# Fitting a nanobody to a Spiroplasma Dna2/Cas4 protein

This site mixes oily side chains, charged side chains and backbone hydrogen-bonding groups along a strand, with helices and loops nearby. A binder has to cover the oily parts while repaying the polar ones for the water it displaces. The target is a Dna2/Cas4 domain-containing protein from an unclassified Spiroplasma, possibly just one domain of it.

Target sequence: MENNNAVVVDFKTWKNVELKKIKMAQLQITEYAHLLKANGINVADKGEIWIINENGIERINFKITTKLNLEWQDAKAQFLKNSANFKENIKNGN

Starting nanobody: EVQLVESGGGLVQAGGSLRLSCVASGITIKNNLLAWYRQPPGNERDWVATIGQRIIQYADSVKGRFTVSRDNAKNTLYLQMNSLEPEDTATYYCWDVADQIWGQGTLVTVSS

The two are predicted to dock like this:
């Protein structure tokens, strides 16, 4: 049913909420959403980060925007580029 | 269209106070994680404060002097800045995590 879209939720135990950590979690969730879509699961264009610590539960909703998808694509491309460079160095006996 | 508009900046003498406002339109900010950042002249944007549903956090440099708050009825985020120092001079921005948008900024100048 196309009306029952899954939402990816990531659970964190951070004591301090740093926006750099949030950006990393947003990219992780975007990756999971793409993997689920690739496996035929209808996934909403949003994600959630749940921060669970001694102060309770903080729910952080966000949209998986065009900008976030582009940032995810860039991060993925850079990872693949770095992996290829590593493999090439090993092949050359270094 | 989703917008965040900061206001309340200006010139203030050291030791003074200002209250900044960030009015949201096109969205409701009620349960959103929101933050204040500042960019000193010629420097990178620095985190100032974060407010969520249950959390409130401050940079060490502003603890005890700045207070972040939210008025859901007015769809507005506030930053109360007390005991201002020249080092607080910067353009102040609000940030909405849910919609991943910045405001245009409001300039605060603290004179010695």
């Amino acid at each position: 049913m196309e009306n029952n879209n899954a939402v990816v939720v990531d659970f964190k135990t951070w004591k301090n909420v740093e926006l750099k950590k949030i950006k990393m979690a947003q990219l992780q969730i975007t990756e999971y959403a793409h993997l689920l879509k690739a496996n035929g699961i209808n996934v909403a264009d949003k994600g959630e980060i749940w921060i669970i610590n001694e102060n309770g539960i903080e729910r952080i909703n966000f949209k998986i925007t065009t900008k976030l998808n582009l940032e995810w694509q860039d991060a993925k491309a850079q990872f693949l580029k770095n992996s290829a460079n590593f493999k090439e160095n090993i092949k050359n006996g270094n | 269209e989703v917008q965040l508009v900061e206001s309340g900046g200006g010139l203030v003498q050291a030791g003074g106070s200002l209250r900044l406002s960030c009015v949201a339109s096109g969205i409701t900010i009620k349960n959103n994680l929101l933050a204040w950042y500042r960019q000193p002249p010629g420097n990178e944007r620095d985190w100032v404060a974060t407010i969520g549903q249950r959390i409130i956090q401050y940079a060490d440099s502003v603890k005890g002097r700045f207070t972040v708050s939210r008025d859901n009825a007015k769809n507005t985020l506030y930053l109360q800045m007390n005991s201002l120092e020249p080092e607080d001079t910067a353009t102040y921005y609000c940030w909405d995590v849910a919609d991943q948008i910045w405001g245009q900024g409001t300039l605060v100048t603290v004179s010695s």

All structures and binding changes here are a model's predictions, not observations. Numbering runs sequentially along each chain, with no antibody scheme. Each step makes replacements in the current lead, the best design so far, and is judged against it.

Step 1. The binder's Ala98, in CDR3, shares a backbone-to-backbone hydrogen bond with the target's Lys63. Any binding penalty from Ala98→Met? Prediction: yes, a heavy one. The model finds no reliable pose, so there are no new contacts to inspect. A long, flexible side chain may sit poorly beside this backbone pairing.

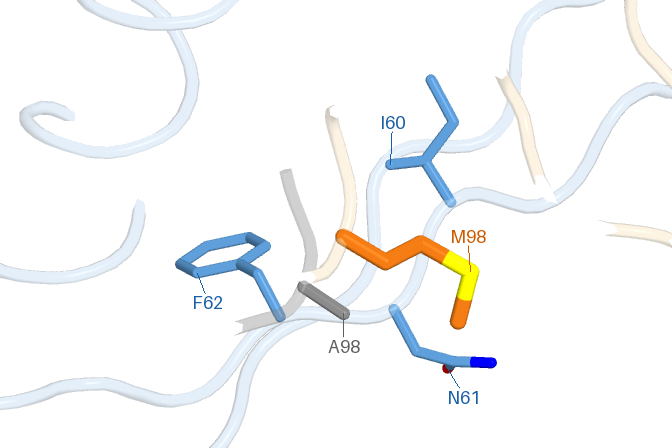
Ala98→Met near the target's Ile60, Asn61 and Phe62, with the old side chain gray, the new one orange and target residues blue. Dashes in these pictures mark polar contacts in a single prediction; the text goes by what most predictions agree on, which may be fewer bonds.

Step 2. Gln57, in CDR2, rests against the target's Asn16 and Val17 and hydrogen-bonds to the Val17 backbone. The binder's Asp99 packs and forms a salt bridge with the target's Lys63. What would you anticipate from Gln57→Lys/Asp99→Met? Prediction: a steep decline in binding. The placement becomes uncertain. Both replacements alter polar contacts, and their effects cannot be separated.

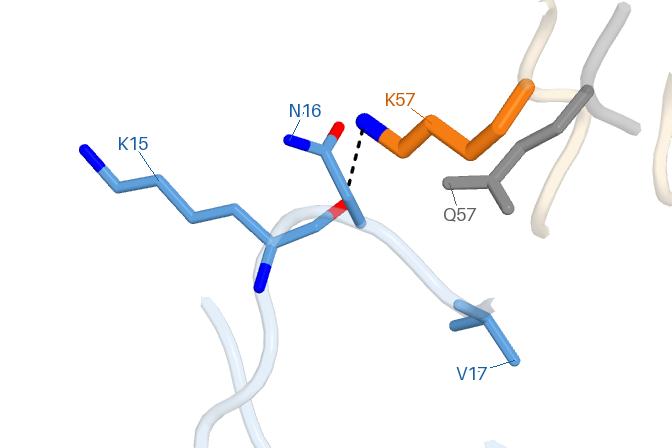
Gln57→Lys beside the target's Lys15, Asn16 and Val17.

Step 3. Asn31, in CDR1, only grazes the target's Arg59. Does Asn31→Tyr weaken the interaction? Prediction: yes, it does. No convincing complex emerges, and so faint an original contact does not explain why.

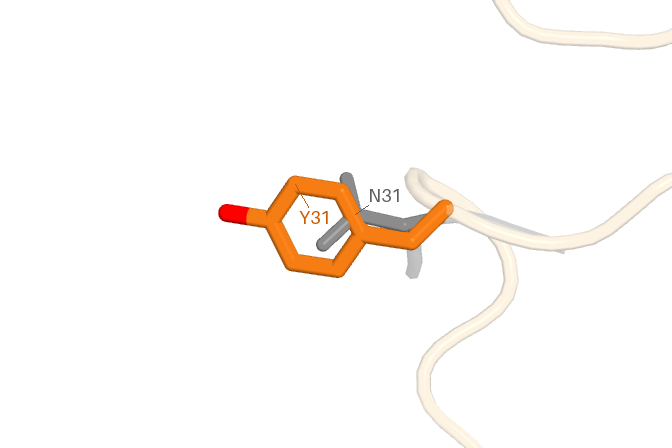
Asn31→Tyr, with no target residue close enough to draw.

Step 4. The binder's Leu33 packs against the target's Ile22 and Ile60, while its Val97 brushes the target's Leu19, Ile22, Gln26, Ile60 and Phe62. Is Leu33→Ile/Val97→Asp enhancing, neutral or detrimental for affinity? Prediction: detrimental. The model cannot settle on a pose. A charge in these mostly oily surroundings could be costly, though isoleucine's different branching might also spoil the fit.

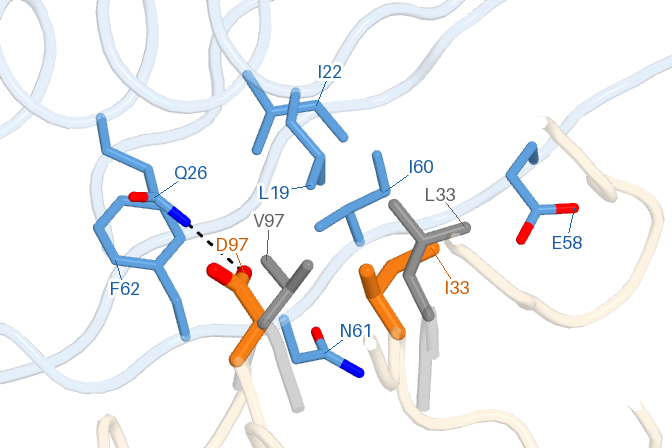
Leu33→Ile/Val97→Asp among the target's Leu19, Ile22, Gln26, Ile60 and Phe62.

Step 5. The binder's Gln53 hydrogen-bonds through its backbone to the target's Glu58, and also bonds to the target's Arg59 backbone. Is binding diminished in the Gln53→Phe variant? Prediction: yes, greatly. No trustworthy pose results. Phenylalanine lacks glutamine's amide, so losing the link to Arg59 is a plausible cause.

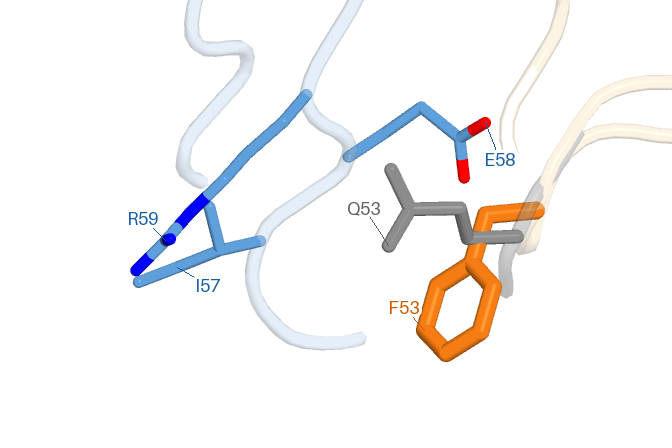
Gln53→Phe beside the target's Ile57, Glu58 and Arg59.

Step 6. The binder's Gln53 ties into the target's strand at Glu58 and Arg59, and its Ala98 does so at Lys63. Any binding penalty from Gln53→Thr/Ala98→Arg? Prediction: yes, a severe one. The docking is unresolved. Threonine may be too short to reach Arg59, or arginine's charge may be unwelcome near Lys63.

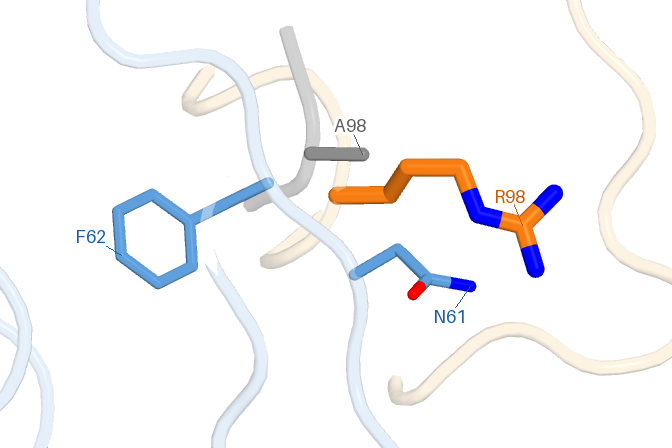
Ala98→Arg beside the target's Asn61 and Phe62.

Step 7. Arg54, in CDR2, hydrogen-bonds to the target's Ile57 backbone and uses its own backbone to bond with the target's Glu58. What would you expect from Arg54→Tyr? Prediction: a decline in binding. There is no dependable pose, but a rigid ring may be a poor substitute for a flexible, positive hydrogen-bond donor next to a glutamate.

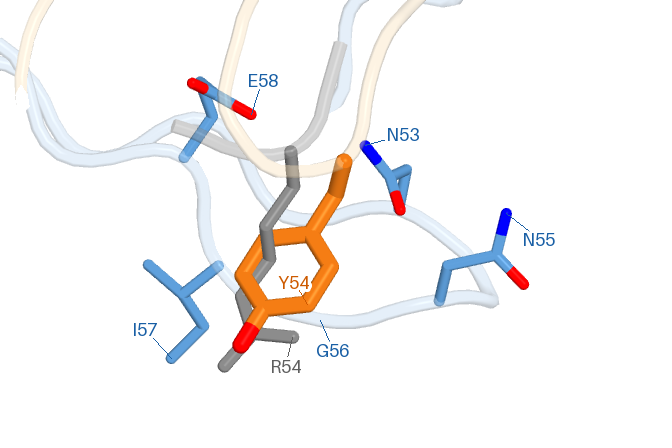
Arg54→Tyr near the target's Asn55, Gly56, Ile57 and Glu58.

Step 8. The binder's Ala98 and Asp99 both hold the target's Lys63, one by backbone pairing and the other by packing and a salt bridge. Does Ala98→Tyr/Asp99→Leu weaken the interaction? Prediction: no, it tightens greatly, and this variant becomes the current lead. Tyr98 keeps the backbone bond and lies across the target's Asn61, Phe62 and Lys63, while Leu99 packs against Lys63. The binder's Gln100 trades its contact with the target's Leu68 for a hydrogen bond to Thr65. Broader packing probably outweighs the lost salt bridge, since lysine's long carbon chain offers a nonpolar surface too. The credit belongs to the pair.

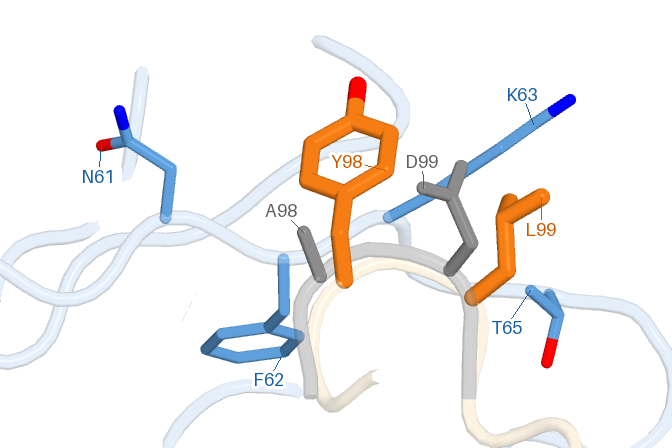
Ala98→Tyr/Asp99→Leu with the target's Asn61, Phe62, Lys63 and Thr65.

Step 9. The binder's Val97 lightly contacts the target's Ile22, Gln26, Ile60 and Phe62, and its Tyr98 covers Asn61 through Lys63. How would you classify the effect of Val97→Tyr/Tyr98→Gly on affinity? Prediction: strongly detrimental. Tyr97 packs against the target's Val17 and Ile22, and both new residues bond through their backbones to its Gln26. Position 98 lets go of the strand, however, and CDR2 loses contacts with the target's Asn16, Val17 and Arg59. The binder seems to shift, and new contacts with the target's Glu58 and Lys23 do not compensate.

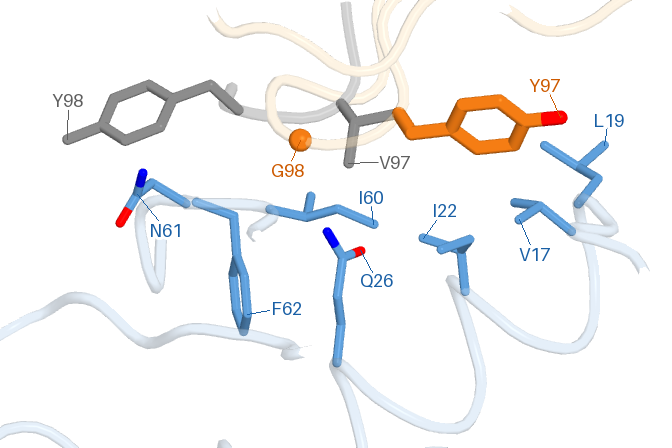
Val97→Tyr/Tyr98→Gly near the target's Val17, Ile22, Gln26, Asn61 and Phe62.

Step 10. Gly52, in CDR2, just skims the target's Glu58, and the binder's Leu99 leans on the target's Lys63. Is binding diminished with Gly52→Tyr/Leu99→Phe? Prediction: yes, sharply. The model offers no credible arrangement. Either ring could crowd the target's strand.

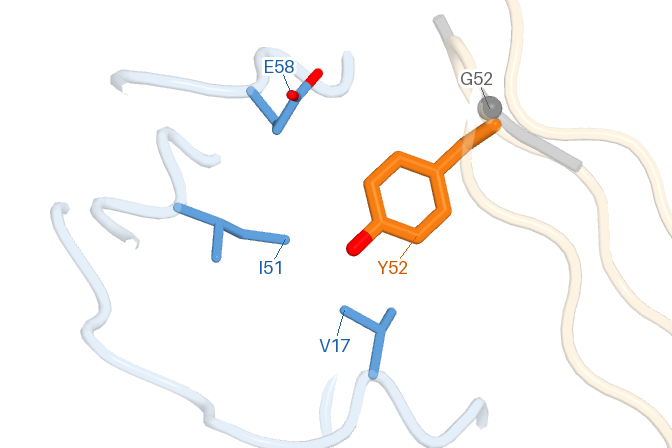
Gly52→Tyr near the target's Val17, Ile51 and Glu58.

Step 11. The binder's Arg54 still bonds to the target's Ile57 and Glu58. Any binding penalty from Arg54→Trp? Prediction: yes, there is a penalty. Tryptophan keeps both hydrogen bonds and adds packing against Glu58, but the neighboring Gln53 loses its bond to the target's Arg59 backbone. That loss, or the missing positive charge, may cost more than the ring returns.

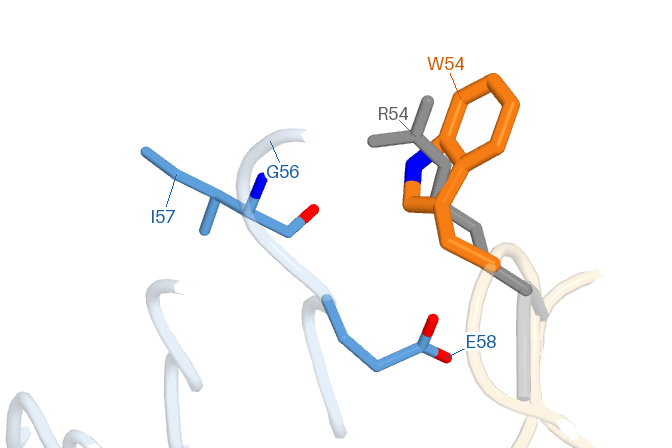
Arg54→Trp beside the target's Gly56, Ile57 and Glu58.

Step 12. The binder's Tyr98 spans the target's Asn61 through Lys63, with its Leu99 also against Lys63. What outcome would you anticipate from Tyr98→Arg/Leu99→Gln? Prediction: a large drop in binding. The pose is no longer well defined. Swapping both packing side chains for flexible polar ones plausibly undoes the fit.

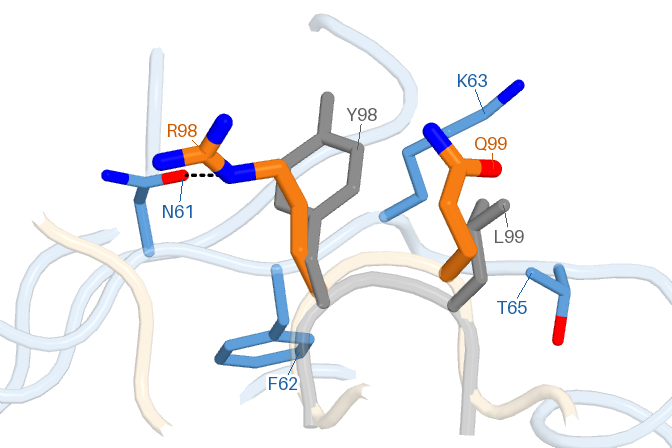
Tyr98→Arg/Leu99→Gln with the target's Asn61, Phe62, Lys63 and Thr65.

Step 13. The binder's Ile55 packs against the target's Val17 and Glu58 and bonds to Glu58 through its backbone. Tyr98, in CDR3, covers the target's Asn61 through Lys63. Does Ile55→Arg/Tyr98→Phe weaken the interaction? Prediction: yes, substantially. No reliable complex appears. Putting a charge against Val17 is the more drastic change, but a role for tyrosine's hydroxyl cannot be excluded.

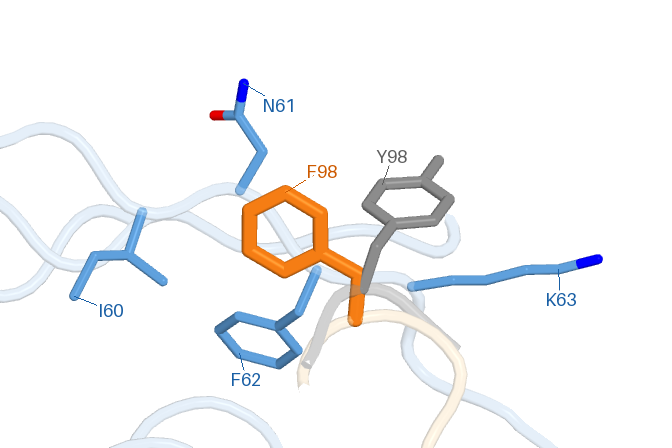
Tyr98→Phe, overlaid on the earlier design's pose, with the target's Ile60, Asn61, Phe62 and Lys63.

Step 14. The binder's Arg54 bonds to the target's Ile57 and Glu58, as in step 7, but the current lead now carries Tyr98 and Leu99. Is Arg54→Tyr enhancing, neutral or detrimental here? Prediction: highly detrimental to affinity. Tyr54 packs along the target's Asn55 through Glu58 and keeps its backbone bond, and framework Trp47 gains contacts with the target's Asn16 through Glu18. Yet Gln53 loses its bond to the target's Arg59, and Tyr98 loses both its packing on Phe62 and its backbone pairing with Lys63. The ring appears to gain local contact by pulling the binder out of alignment.

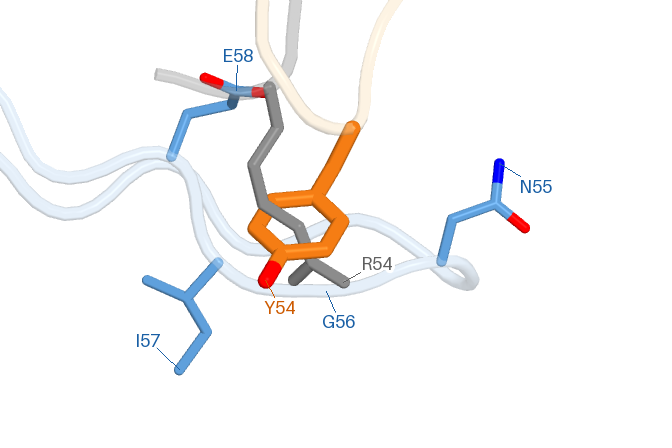
Arg54→Tyr alongside the target's Asn55, Gly56, Ile57 and Glu58.

Step 15. The binder's Val97 sits loosely against the target's Ile22, Gln26, Ile60 and Phe62. Is binding diminished in the Val97→Asn variant? Prediction: no, it is enhanced, and this becomes the current lead. Asn97 hydrogen-bonds to Gln26, while the binder's Arg54 gives up its bond to the target's Ile57. A small, neutral amide probably satisfies this polar spot among oily residues without aspartate's charge or tyrosine's bulk.

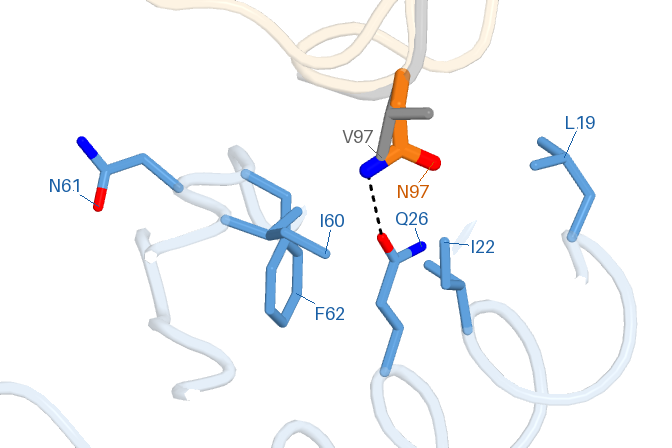
Val97→Asn among the target's Leu19, Ile22, Gln26, Ile60 and Phe62.

Step 16. The binder's Gln53 bonds to the target's Arg59 backbone, and its Arg54 now reaches the target's Asn55 backbone. Both bond to Glu58 through their own backbones. Any binding penalty from Gln53→Val/Arg54→Val? Prediction: yes, binding suffers. The Glu58 bonds survive, and the binder's Trp102 picks up the target's Leu19. Valine side chains cannot hydrogen-bond, though, and the vanished links to Arg59 and Asn55 likely explain the decline.

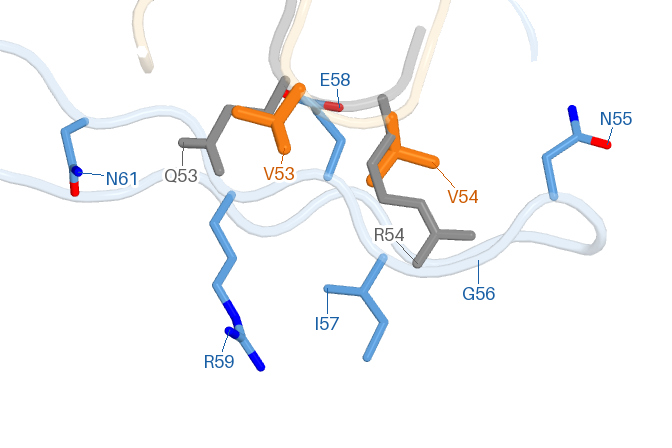
Gln53→Val/Arg54→Val near the target's Asn55, Ile57, Glu58 and Arg59.

Step 17. The binder's Leu33 rests on the target's Ile60, and its Arg54 bonds to the target's Asn55 and Glu58. What would you expect from Leu33→Glu/Arg54→Ile? Prediction: a major decline in binding. The model cannot place this variant with confidence. Both changes look mismatched, one putting a charge at an oily contact and the other an oily group at a polar one.

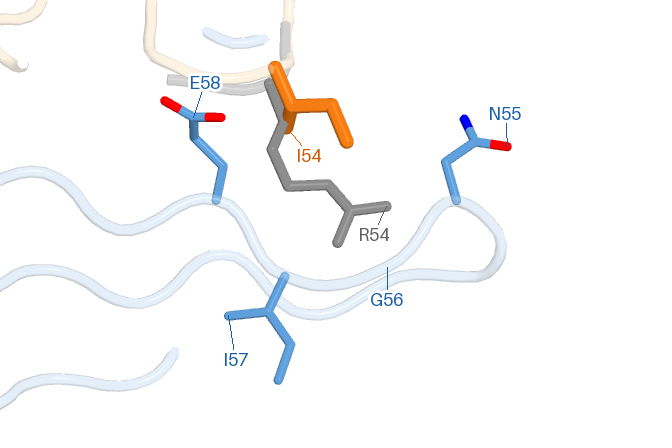
Arg54→Ile, overlaid on the earlier design's pose, with the target's Asn55, Gly56, Ile57 and Glu58.

Step 18. The binder's Tyr98 packs across the target's Asn61, Phe62 and Lys63 and pairs with the Lys63 backbone. Does Tyr98→Asn weaken the interaction? Prediction: yes, drastically. No dependable pose remains. This lone replacement shows that the side chain matters in the current lead, probably because a small amide cannot cover the same surface.

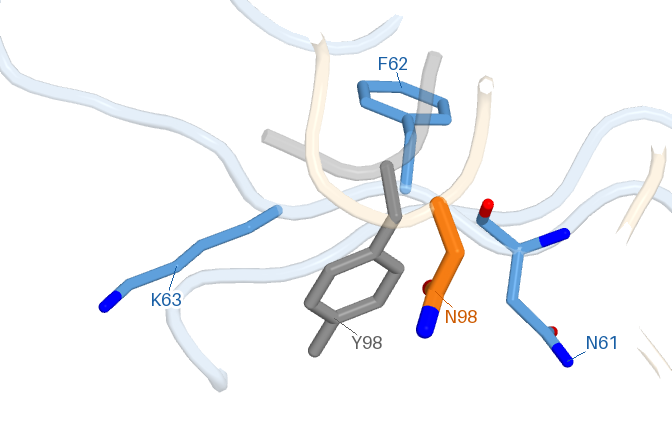
Tyr98→Asn beside the target's Asn61, Phe62 and Lys63.

Step 19. The binder's Gly52 makes only glancing contact with the target's Glu58. How would you classify the effect of Gly52→Tyr alone on affinity? Prediction: detrimental. The ring packs against the target's Val17, Glu58 and Ile60, and Gln53 gains packing on Glu58 and Arg59. But the binder's Gln53 and Arg54 lose their backbone bonds to Glu58, and its Ile55 leaves Val17. The added bulk seems to wedge CDR2 away from its hydrogen-bond partners.

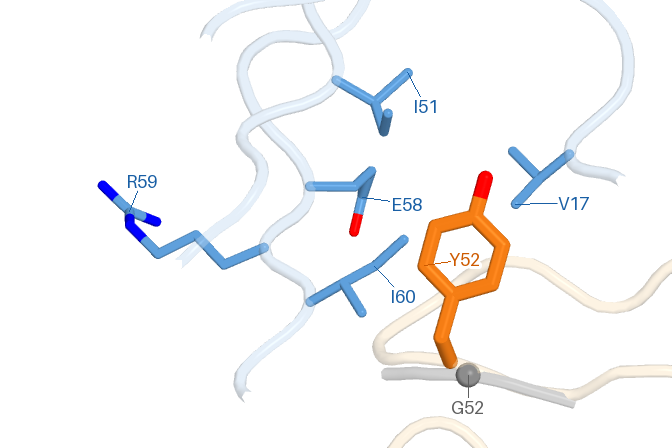
Gly52→Tyr among the target's Val17, Ile51, Glu58, Arg59 and Ile60.

The best design overall is the lead from step 15, carrying Val97→Asn/Ala98→Tyr/Asp99→Leu. It is predicted to bind far better than the starting nanobody, with a confidently modelled interface.

Final nanobody: EVQLVESGGGLVQAGGSLRLSCVASGITIKNNLLAWYRQPPGNERDWVATIGQRIIQYADSVKGRFTVSRDNAKNTLYLQMNSLEPEDTATYYCWDNYLQIWGQGTLVTVSS

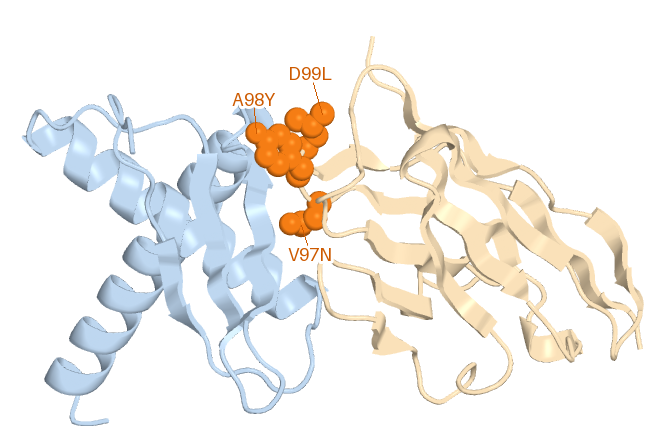
The final complex, with the target pale blue, the binder pale orange and side chains that differ from the start as orange spheres.

What does this target want? The predictions favor a binder that holds its strand at both Glu58 and Lys63. In CDR2, binder positions 53 to 55 bond to Glu58 through their backbones. The favored arrangement leaves room with Gly52 and uses the long polar side chains of Gln53 and Arg54 to reach target backbone. Nonpolar Ile55 meets the target's Val17, and Gln57 bonds to that residue's backbone.

In CDR3, the predictions favor a small neutral amide at 97 for the target's Gln26, and tyrosine at 98, paired with leucine at 99, to cover Asn61 through Lys63. The binder's Gln100 adds hydrogen bonds to the target's Lys63 and Thr65. Leu33 and Tyr37 supply packing against the target's Ile60 and Leu19, though neither is tested alone.

The predictions argue against bulk at binder position 52, aromatic or oily side chains at 53 and 54, and giving up Tyr98. Less certainly, since these come only in paired replacements, they disfavor charges at 33, 55 and 97. Extra packing here tends not to pay when it costs hydrogen bonds along the target's strand.